# Side-chain edits in an antibody Fv designed against CheW

Target, the CheW protein from Natrialbaceae: MSTTKQTTDDLRTNVLEFALGENRYCVDIGYIAEIVDTADLTAVPNTADHVEGVMDLRGETTKIVNLRKIFGEDDGETLGSRIIVFKRKQDSKERIGWLADEVNQVREIQLQEVDTSVEGDGIAGVIRRDDDFVLWINPTDVRV

Starting Fv, heavy (H:) and light (L:) variable domains: VH: EVQLQQSGAELVKAGASVKLSCPASGLTVIISRSHWVKQRPEQGLEWIGRIKMYKGTTKFDPKFQGKATITADTSSNTAYLQLSSLTSEDTAVYYCARTWEIYTTYWGQGTTLTVSS VL: DIQMTQSSSSFSVSLGDRVTITCKATEDIKKSVAWYQQKPGSAPRLLISGASTLETGVPSRFSGSGSGKDYTLSITSLQTEDVATYYCQQNRKGKWTFGGGTKLEIK

A model of the two together, with the target as the first chain:
Amino acid sequence: MSTTKQTTDDLRTNVLEFALGENRYCVDIGYIAEIVDTADLTAVPNTADHVEGVMDLRGETTKIVNLRKIFGEDDGETLGSRIIVFKRKQDSKERIGWLADEVNQVREIQLQEVDTSVEGDGIAGVIRRDDDFVLWINPTDVRV
Amino acid sequence: EVQLQQSGAELVKAGASVKLSCPASGLTVIISRSHWVKQRPEQGLEWIGRIKMYKGTTKFDPKFQGKATITADTSSNTAYLQLSSLTSEDTAVYYCARTWEIYTTYWGQGTTLTVSS
Amino acid sequence: DIQMTQSSSSFSVSLGDRVTITCKATEDIKKSVAWYQQKPGSAPRLLISGASTLETGVPSRFSGSGSGKDYTLSITSLQTEDVATYYCQQNRKGKWTFGGGTKLEIK
């Protein structure tokens, strides 16, 4: 075995697809600790508008971020039905969760199909699907 | 850098229509929305409506339904405002604004529309 | 639809004053509020978003607060360049509504 393999196998990753309003999103599953149903949140005073509150998950306080508000998809209705809970970042005091309208499926993507020329707050890239798009989000870059 | 360069001033006769343009650069069409805002001389700001640039869906203030049409051209990253059946009440500065999240909004310089009798 | 009412159309002010401008919504808008400054001949300038988040480059003498239906823009130690018209704006539910504006005038 004499050849170092080119990074073809490293050009693939698994993402969780989810929905907010009219748009579809995805995030690398490597960031995700768990997915839970939305329950009553405890409001926290003096937090940013997009922070809906906190939730206790097995003794850990999880801060719940409303991506609809961040991305201007807020319709004034009730909260999304699911929470995507992320693994605690190194040196972070708190876990973060995102409200989502739907959590769809895990898909494998080839990184070369991702258009990375489209950058923005937390957006790592765009994947086109059937005359629509899926926004690939880097959770480390999303406001908390 | 994000720039919104609105079309130049317009002088148009009452009863006609006009189409104002707002090309943008430095900003993706995919997740952004374009808003249009009217300001009459010595008056406040009035929101007209917005379009999601890629999806093409719109929302309007009820006051402007039937008066205003908002469209987008994704290939040129341009939003348009068309006003119909012009009257002196339509004499105003029209601003476009582009946003992709609630914390960031970019404004054009405004287009002055004068409606003559 | 949501309406926004600014309590005063103008204030007479002096340099160094603390100025407070209030805005009331017809329903709970959950801090979906922006504040804008506008000078004659210029486009509106965003100062505050999300009721209290200061836009980059805005002086720290500006601050925003409020919740529910009631929101406030404060300017501490008014400077000459702060003489302008100020608008609140709700941005809940994908629509915008501006308040009527409050003009600051030097006494």

All structures and binding outcomes here are computational predictions, not measurements.

## 1. H:I30V + H:T104G

The pair H:I30V + H:T104G was expected to weaken the complex greatly relative to the starting design. In CDR-H1, H:I30 had rested against the target's strand residues V126 and F133 (target residues carry no prefix, and each chain is numbered sequentially). H:T104, in CDR-H3, had made no lasting contact. The variant could not be placed reliably. A smaller hydrophobic contact or a loop loosened by glycine might have been responsible, and the starting design remained the working design.

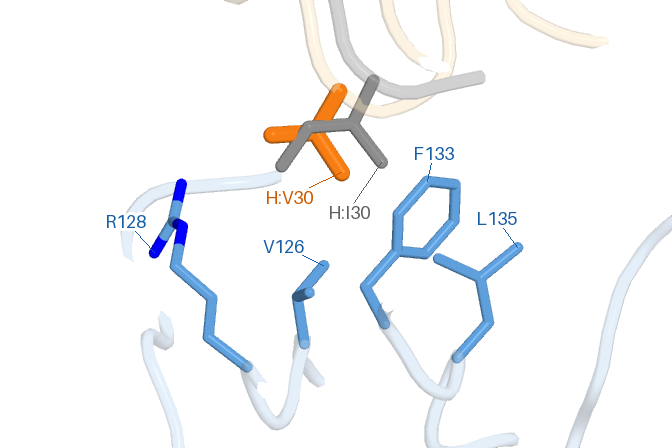
H:I30V near V126, F133 and L135, with the old side chain gray, the new one orange and target residues blue. In every panel, a dashed line is a polar contact in that particular model; a bond that most other predictions lack is treated as absent in the text.

## 2. H:K55N + H:I102F

Owing to H:K55N + H:I102F, the predicted complex weakened sharply, and both edits were dropped. H:K55 in CDR-H2 had formed a salt bridge with D132, while H:I102 in CDR-H3 had shared a backbone hydrogen bond with the helical residue I70. No dependable binding mode emerged. Asparagine lacks the charge for that bridge, and a phenyl ring may have crowded the backbone pairing, but the two effects were not separated.

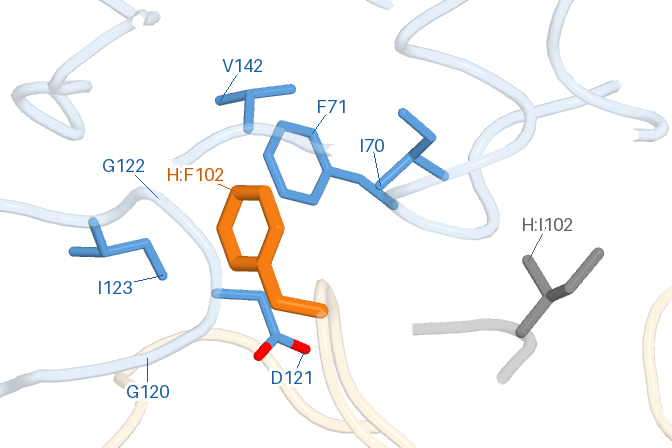
H:I102F laid onto the earlier design's pose, near I70, F71 and I123.

## 3. H:R33N

Carrying H:R33N, the modelled complex appeared far less stable than the working design, which was retained. The CDR-H1 arginine had hydrogen-bonded to the backbone of F71 and lain against G72, at the end of a target helix. With asparagine, the Fv found no convincing position. A short, neutral side chain probably could not replace a long cation beside this helix end and the acidic loop that follows.

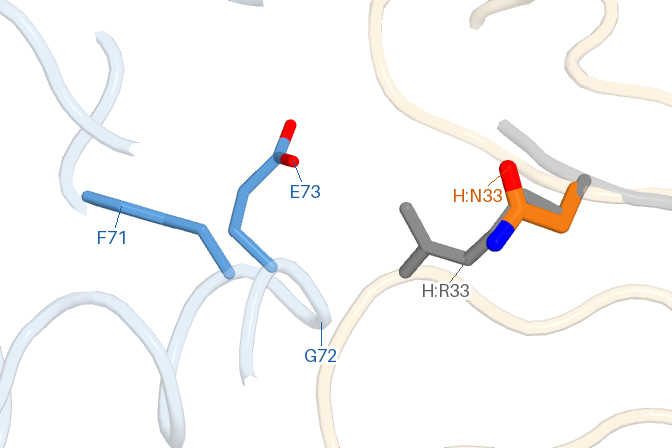
H:R33N beside F71, G72 and E73.

## 4. H:K55R + H:W100I

The combination H:K55R + H:W100I was expected to strengthen the complex, and it became the working design. H:R55 kept the salt bridge to D132, lay against E22, and added hydrogen bonds to N23 and the E22 backbone, as suits a guanidinium group with several donors. In CDR-H3, H:I100 only grazed G120, against which the tryptophan had rested.

Elsewhere, H:Y54 and H:E101 gained hydrogen bonds to the backbones of D131 and D121, respectively, and L:R92 switched its salt bridge from D74 to D49. The arginine's richer network was a plausible source of the gain, although neither edit was tested alone.

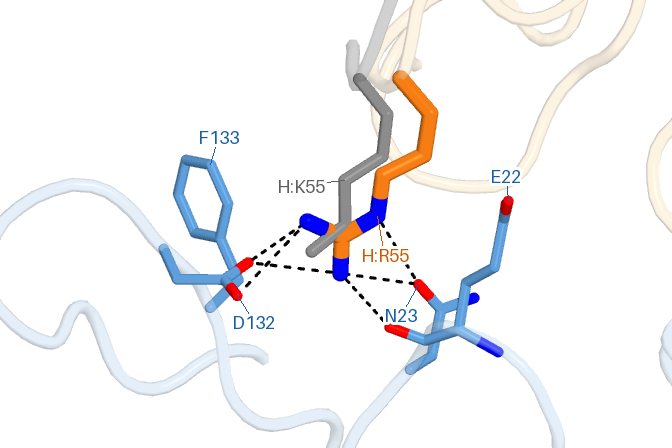
H:K55R among E22, N23, D132 and F133.

## 5. H:Y54V + L:R92F

With H:Y54V + L:R92F, the computed complex weakened severely, and the pair was discarded. H:Y54 in CDR-H2 had leaned on F133 and bonded to the D131 backbone. L:R92 in CDR-L3 had paired with D49, though it also lay near the like-charged K69. The variant had no reliable placement. Losing the aromatic ring, the salt bridge or both could account for this.

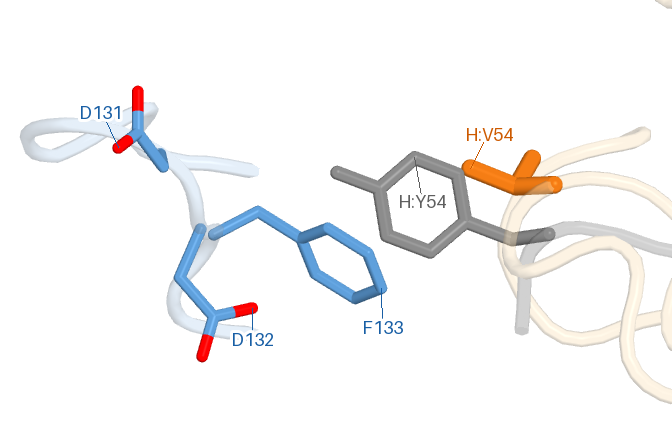
H:Y54V near D131, D132 and F133.

## 6. H:I31G + H:Y54R

Bearing H:I31G + H:Y54R, the predicted complex appeared much less stable than the working design, and neither edit was kept. Glycine removed the CDR-H1 side chain that had touched L135, and arginine replaced the ring that had met F133. No credible arrangement was found. Both edits withdrew nonpolar surface from the same target strand, a likely cause, though their shares were unknown.

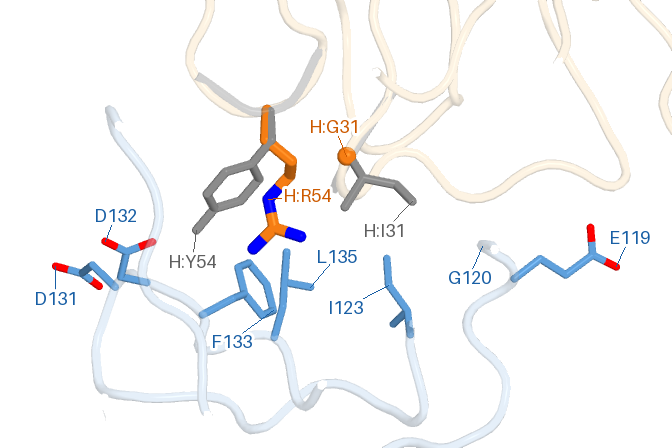
H:I31G + H:Y54R laid onto the earlier design's pose, near I123, D131, F133 and L135.

## 7. H:Y103F

H:Y103F was expected to strengthen the complex and was carried forward. The CDR-H3 tyrosine had hydrogen-bonded to H50 and rested on R143, whereas phenylalanine lay against both. The ring thus seemed to matter more than the hydroxyl, whose bond may not have repaid the cost of shedding water.

The surroundings also shifted. H:K52 lost its bridge to E73 but settled against E22, H:E101 exchanged its D121 backbone bond for contact with I70, and L:K30 no longer sat close to the like-charged K69.

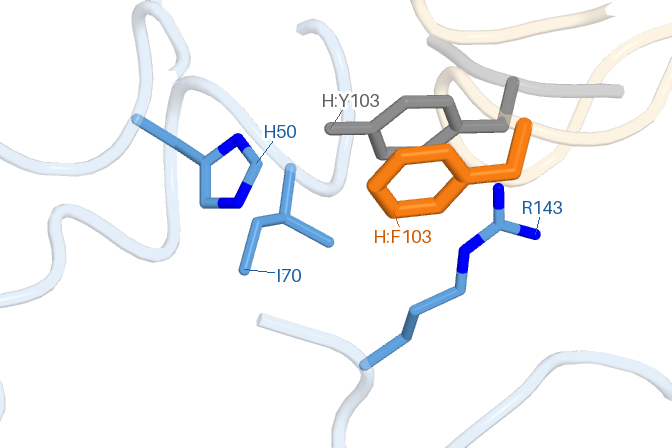
H:Y103F with H50, I70 and R143.

## 8. H:R55W

Owing to H:R55W, the modelled complex weakened drastically, so arginine stayed. H:R55 had bridged to D132, hydrogen-bonded to N23 and the E22 backbone, and touched E22 and F133. The tryptophan variant could not be positioned with any certainty. A rigid, neutral indole was presumably a poor match for a site flanked by carboxylates.

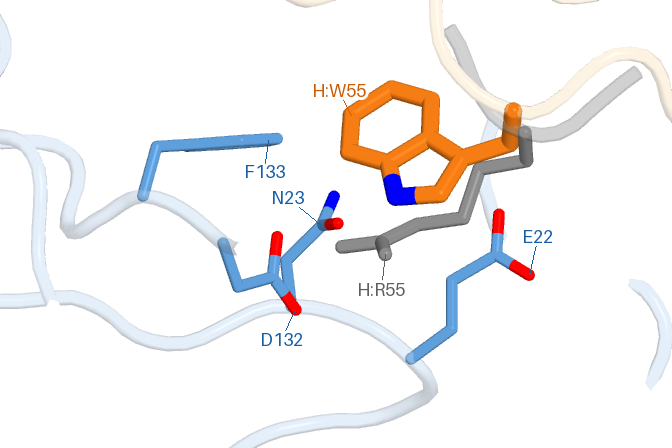
H:R55W laid onto the earlier design's pose, near E22, N23, D132 and F133.

## 9. L:K30M

Carrying L:K30M, the computed complex appeared far less stable than the working design, and the edit was set aside. Like the CDR-L1 lysine, methionine lay against D49 and shared a backbone hydrogen bond with it. The only loss was distant, between H:I31 and I123. These contacts did not explain so large a drop, although removing a positive charge near an acidic surface may have contributed.

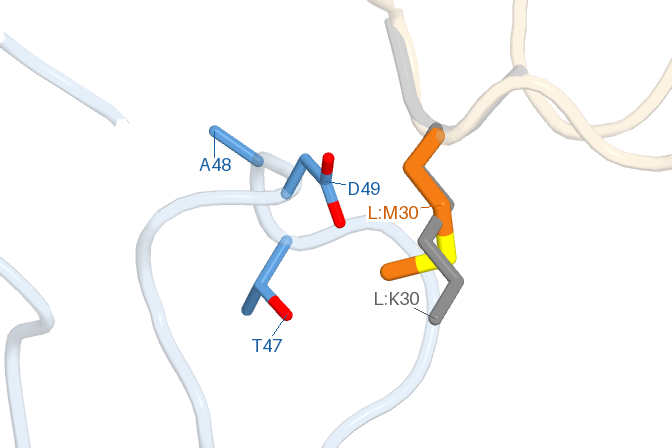
L:K30M beside T47, A48 and D49.

## 10. H:I30V + H:R33K

Together, H:I30V + H:R33K were expected to strengthen the complex, and both entered the working design. H:K33 preserved the hydrogen bond to the F71 backbone and replaced the G72 contact with a salt bridge to E73. H:V30 touched both V126 and F133, where isoleucine had by then reached only F133. H:K52 gained bridges to E73 and D74, and H:V2 met E119. Meanwhile, H:K52 no longer lay against E22, nor H:I31 against I123 and F133.

Closer pairing with the acidic loop may have driven the gain, but neither edit was isolated. Since valine was tolerated here, H:T104G became the likelier cause of the first variant's decline, albeit in a different background.

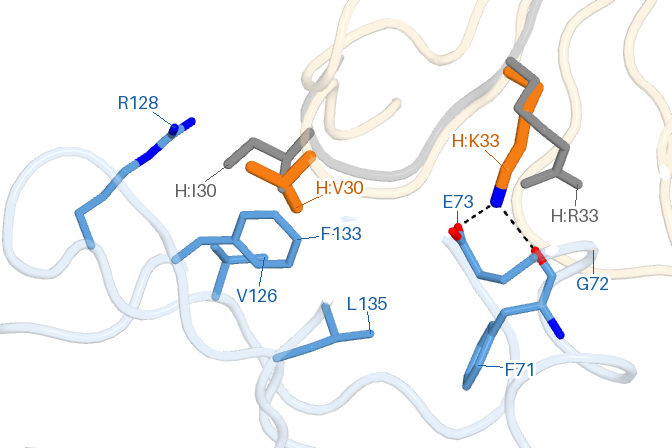
H:I30V + H:R33K with F71, E73, V126 and F133.

## 11. H:R55H + H:I100W

With H:R55H + H:I100W, the predicted complex weakened greatly, and the working design stood. Arginine had engaged E22, N23 and D132, and H:I100 now sat against F71 and E119. The variant yielded no trustworthy binding mode. Histidine is shorter than arginine and mostly neutral, and tryptophan at H:100 had been compatible with the starting interface. Suspicion therefore fell mainly on H:R55H, though the returning indole might also have crowded the altered interface.

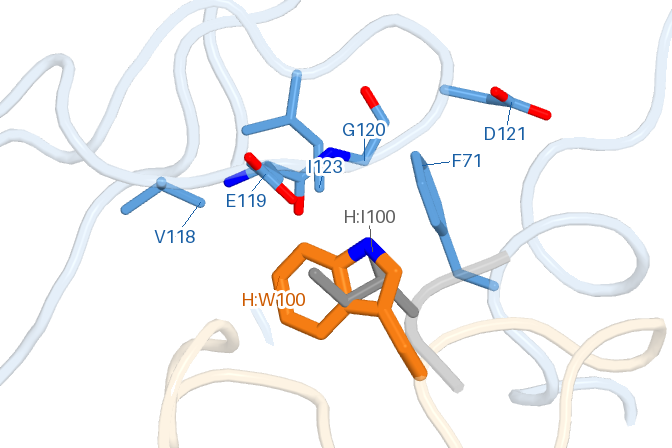
H:I100W near F71, E119, G120 and I123.

## 12. H:Y54F

Carrying H:Y54F, the modelled complex appeared about as stable as the working design, which kept its tyrosine. Phenylalanine gave up the hydrogen bond to the D131 backbone but still lay against D132 and F133. The hydroxyl therefore seemed dispensable as long as the ring remained.

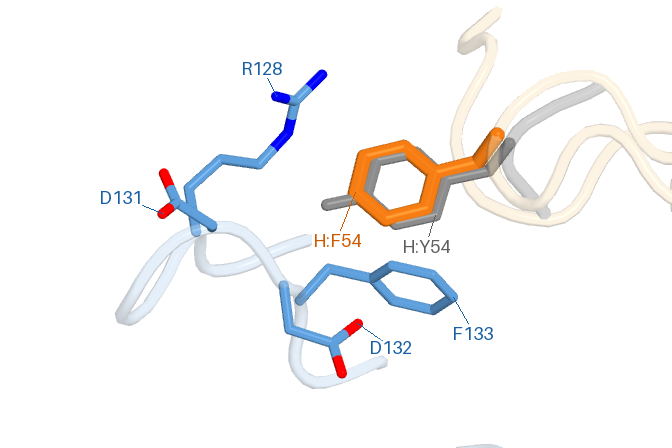
H:Y54F near D131, D132 and F133.

## 13. H:Y54K

H:Y54K was expected to weaken the complex and was not adopted. Lysine still touched F133, but lost the contacts with D131 and D132 and formed no salt bridge to either. H:V30 left V126, and the bridges from H:R50 to D74 and H:K52 to E22 disappeared. New links from H:R55 to E22, H:F103 to I70 and L:S49 to R143 apparently did not compensate. A flexible chain seemed only a partial substitute for a flat ring.

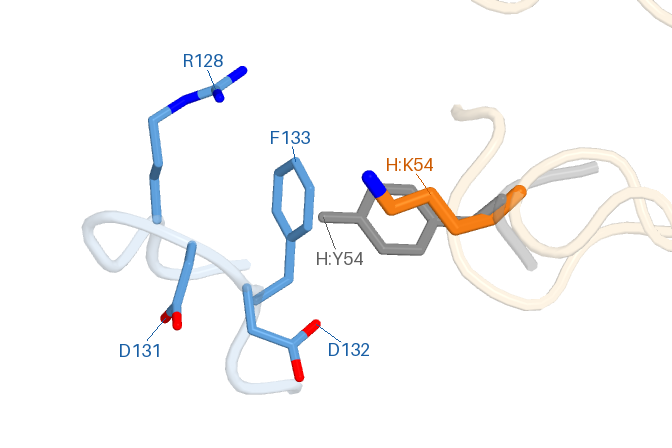
H:Y54K near D131, D132 and F133.

## 14. L:K30N + L:K31N

Owing to L:K30N + L:K31N, the computed complex weakened, and both CDR-L1 lysines were retained. L:N30 still lay against D49 and hydrogen-bonded to it, though no longer backbone to backbone. L:N31 merely brushed T47, whereas lysine had bonded to the N46 backbone. L:S32 gained a bond to D49, but L:S67 lost its bond to N46, and H:R50 and H:K52 lost their bridges to D74. Reduced positive charge and a looser hold on N46 were both plausible causes.

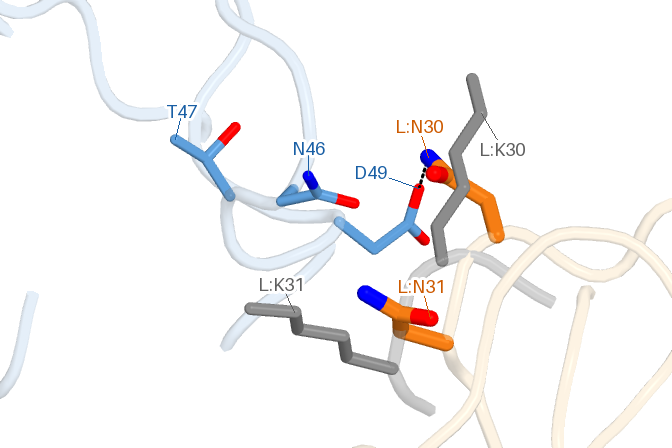
L:K30N + L:K31N beside N46, T47 and D49.

## 15. L:T53R

Bearing L:T53R, the predicted complex appeared less stable than the working design, so the edit was dropped. The CDR-L2 threonine had scarcely reached R143. Arginine formed a salt bridge with D121, but also pressed against the like-charged R143. Although H:R55 gained a bridge to E22, H:R50, H:K52 and H:K59 all lost theirs to D74. Local repulsion and the disengaged acidic loop probably outweighed the new pairings.

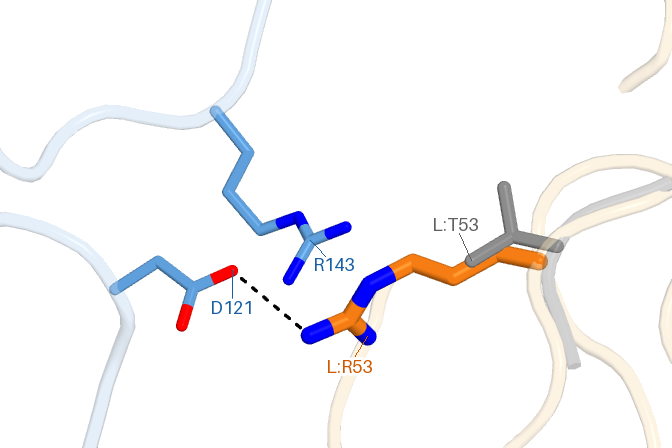
L:T53R with D121 and R143.

## 16. H:Y54L

H:Y54L was expected to weaken the complex greatly and was not kept. Leucine held no persistent contact where tyrosine had met D131, D132 and F133. H:V30 also drew away from V126, H:R55 no longer lay against E22, and L:R92 no longer lay against D49, while H:E101 came to touch D121. Hydrophobicity alone seemed insufficient. The branched side chain probably lacked both the flat face of a ring and the reach of lysine.

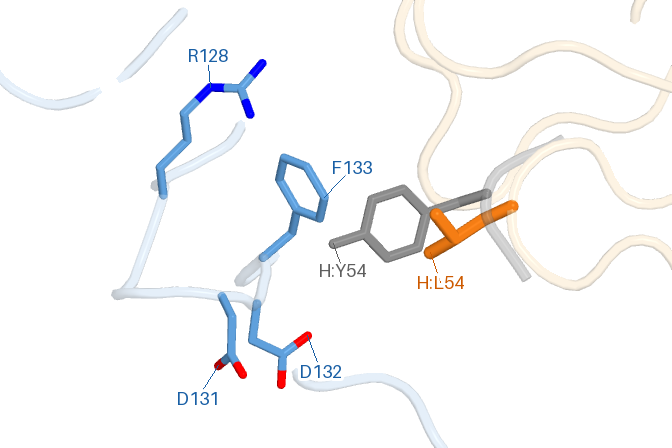
H:Y54L near D131, D132 and F133.

## The final design and what CheW favors

The best design was variant 10, which carried H:I30V + H:R33K + H:K55R + H:W100I + H:Y103F. Its interface was modelled with confidence, and its predicted binding was far stronger than that of the starting design.

Final sequence: VH: EVQLQQSGAELVKAGASVKLSCPASGLTVVISKSHWVKQRPEQGLEWIGRIKMYRGTTKFDPKFQGKATITADTSSNTAYLQLSSLTSEDTAVYYCARTIEIFTTYWGQGTTLTVSS VL: DIQMTQSSSSFSVSLGDRVTITCKATEDIKKSVAWYQQKPGSAPRLLISGASTLETGVPSRFSGSGSGKDYTLSITSLQTEDVATYYCQQNRKGKWTFGGGTKLEIK

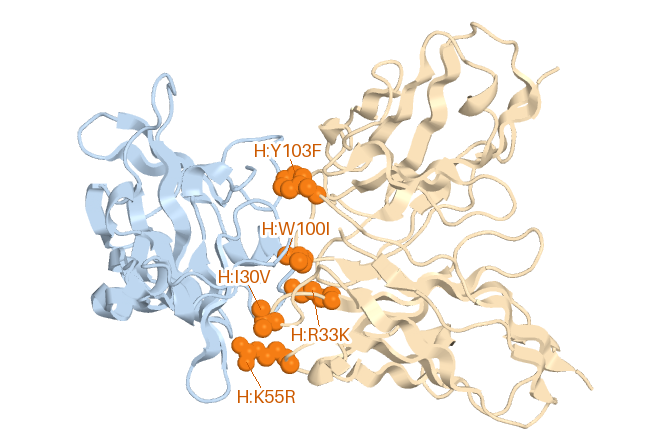
The whole final complex, with the target pale blue, the binder pale orange and side chains that differ from the start shown as orange spheres.

The predictions favored long, positively charged side chains facing the acidic parts of CheW. Lysine or arginine suited H:33 at the F71 backbone, with lysine also reaching E73. Arginine at H:55 engaged E22, N23 and D132, while H:R50, H:K52 and H:K59 converged on D74. On the light chain, L:K30 and L:R92 met D49, and L:K31 held the N46 backbone.

They also favored nonpolar side chains of the appropriate shape. An aromatic ring, with or without a hydroxyl, suited H:54 against D132 and F133, and phenylalanine suited H:103 against H50 and R143. Aliphatic residues completed the interface, with H:V30 on V126 and F133, H:I31 on F71 and L135, H:I100 on F71 and E119, and H:I102 paired with the I70 backbone.

The predictions disfavored neutral replacements at H:33, H:55 and L:30, non-aromatic residues at H:54, and arginine at L:53 beside R143. Glycine at H:31 or H:104 and phenylalanine at H:102 or L:92 were also suspect, but appeared only in paired edits.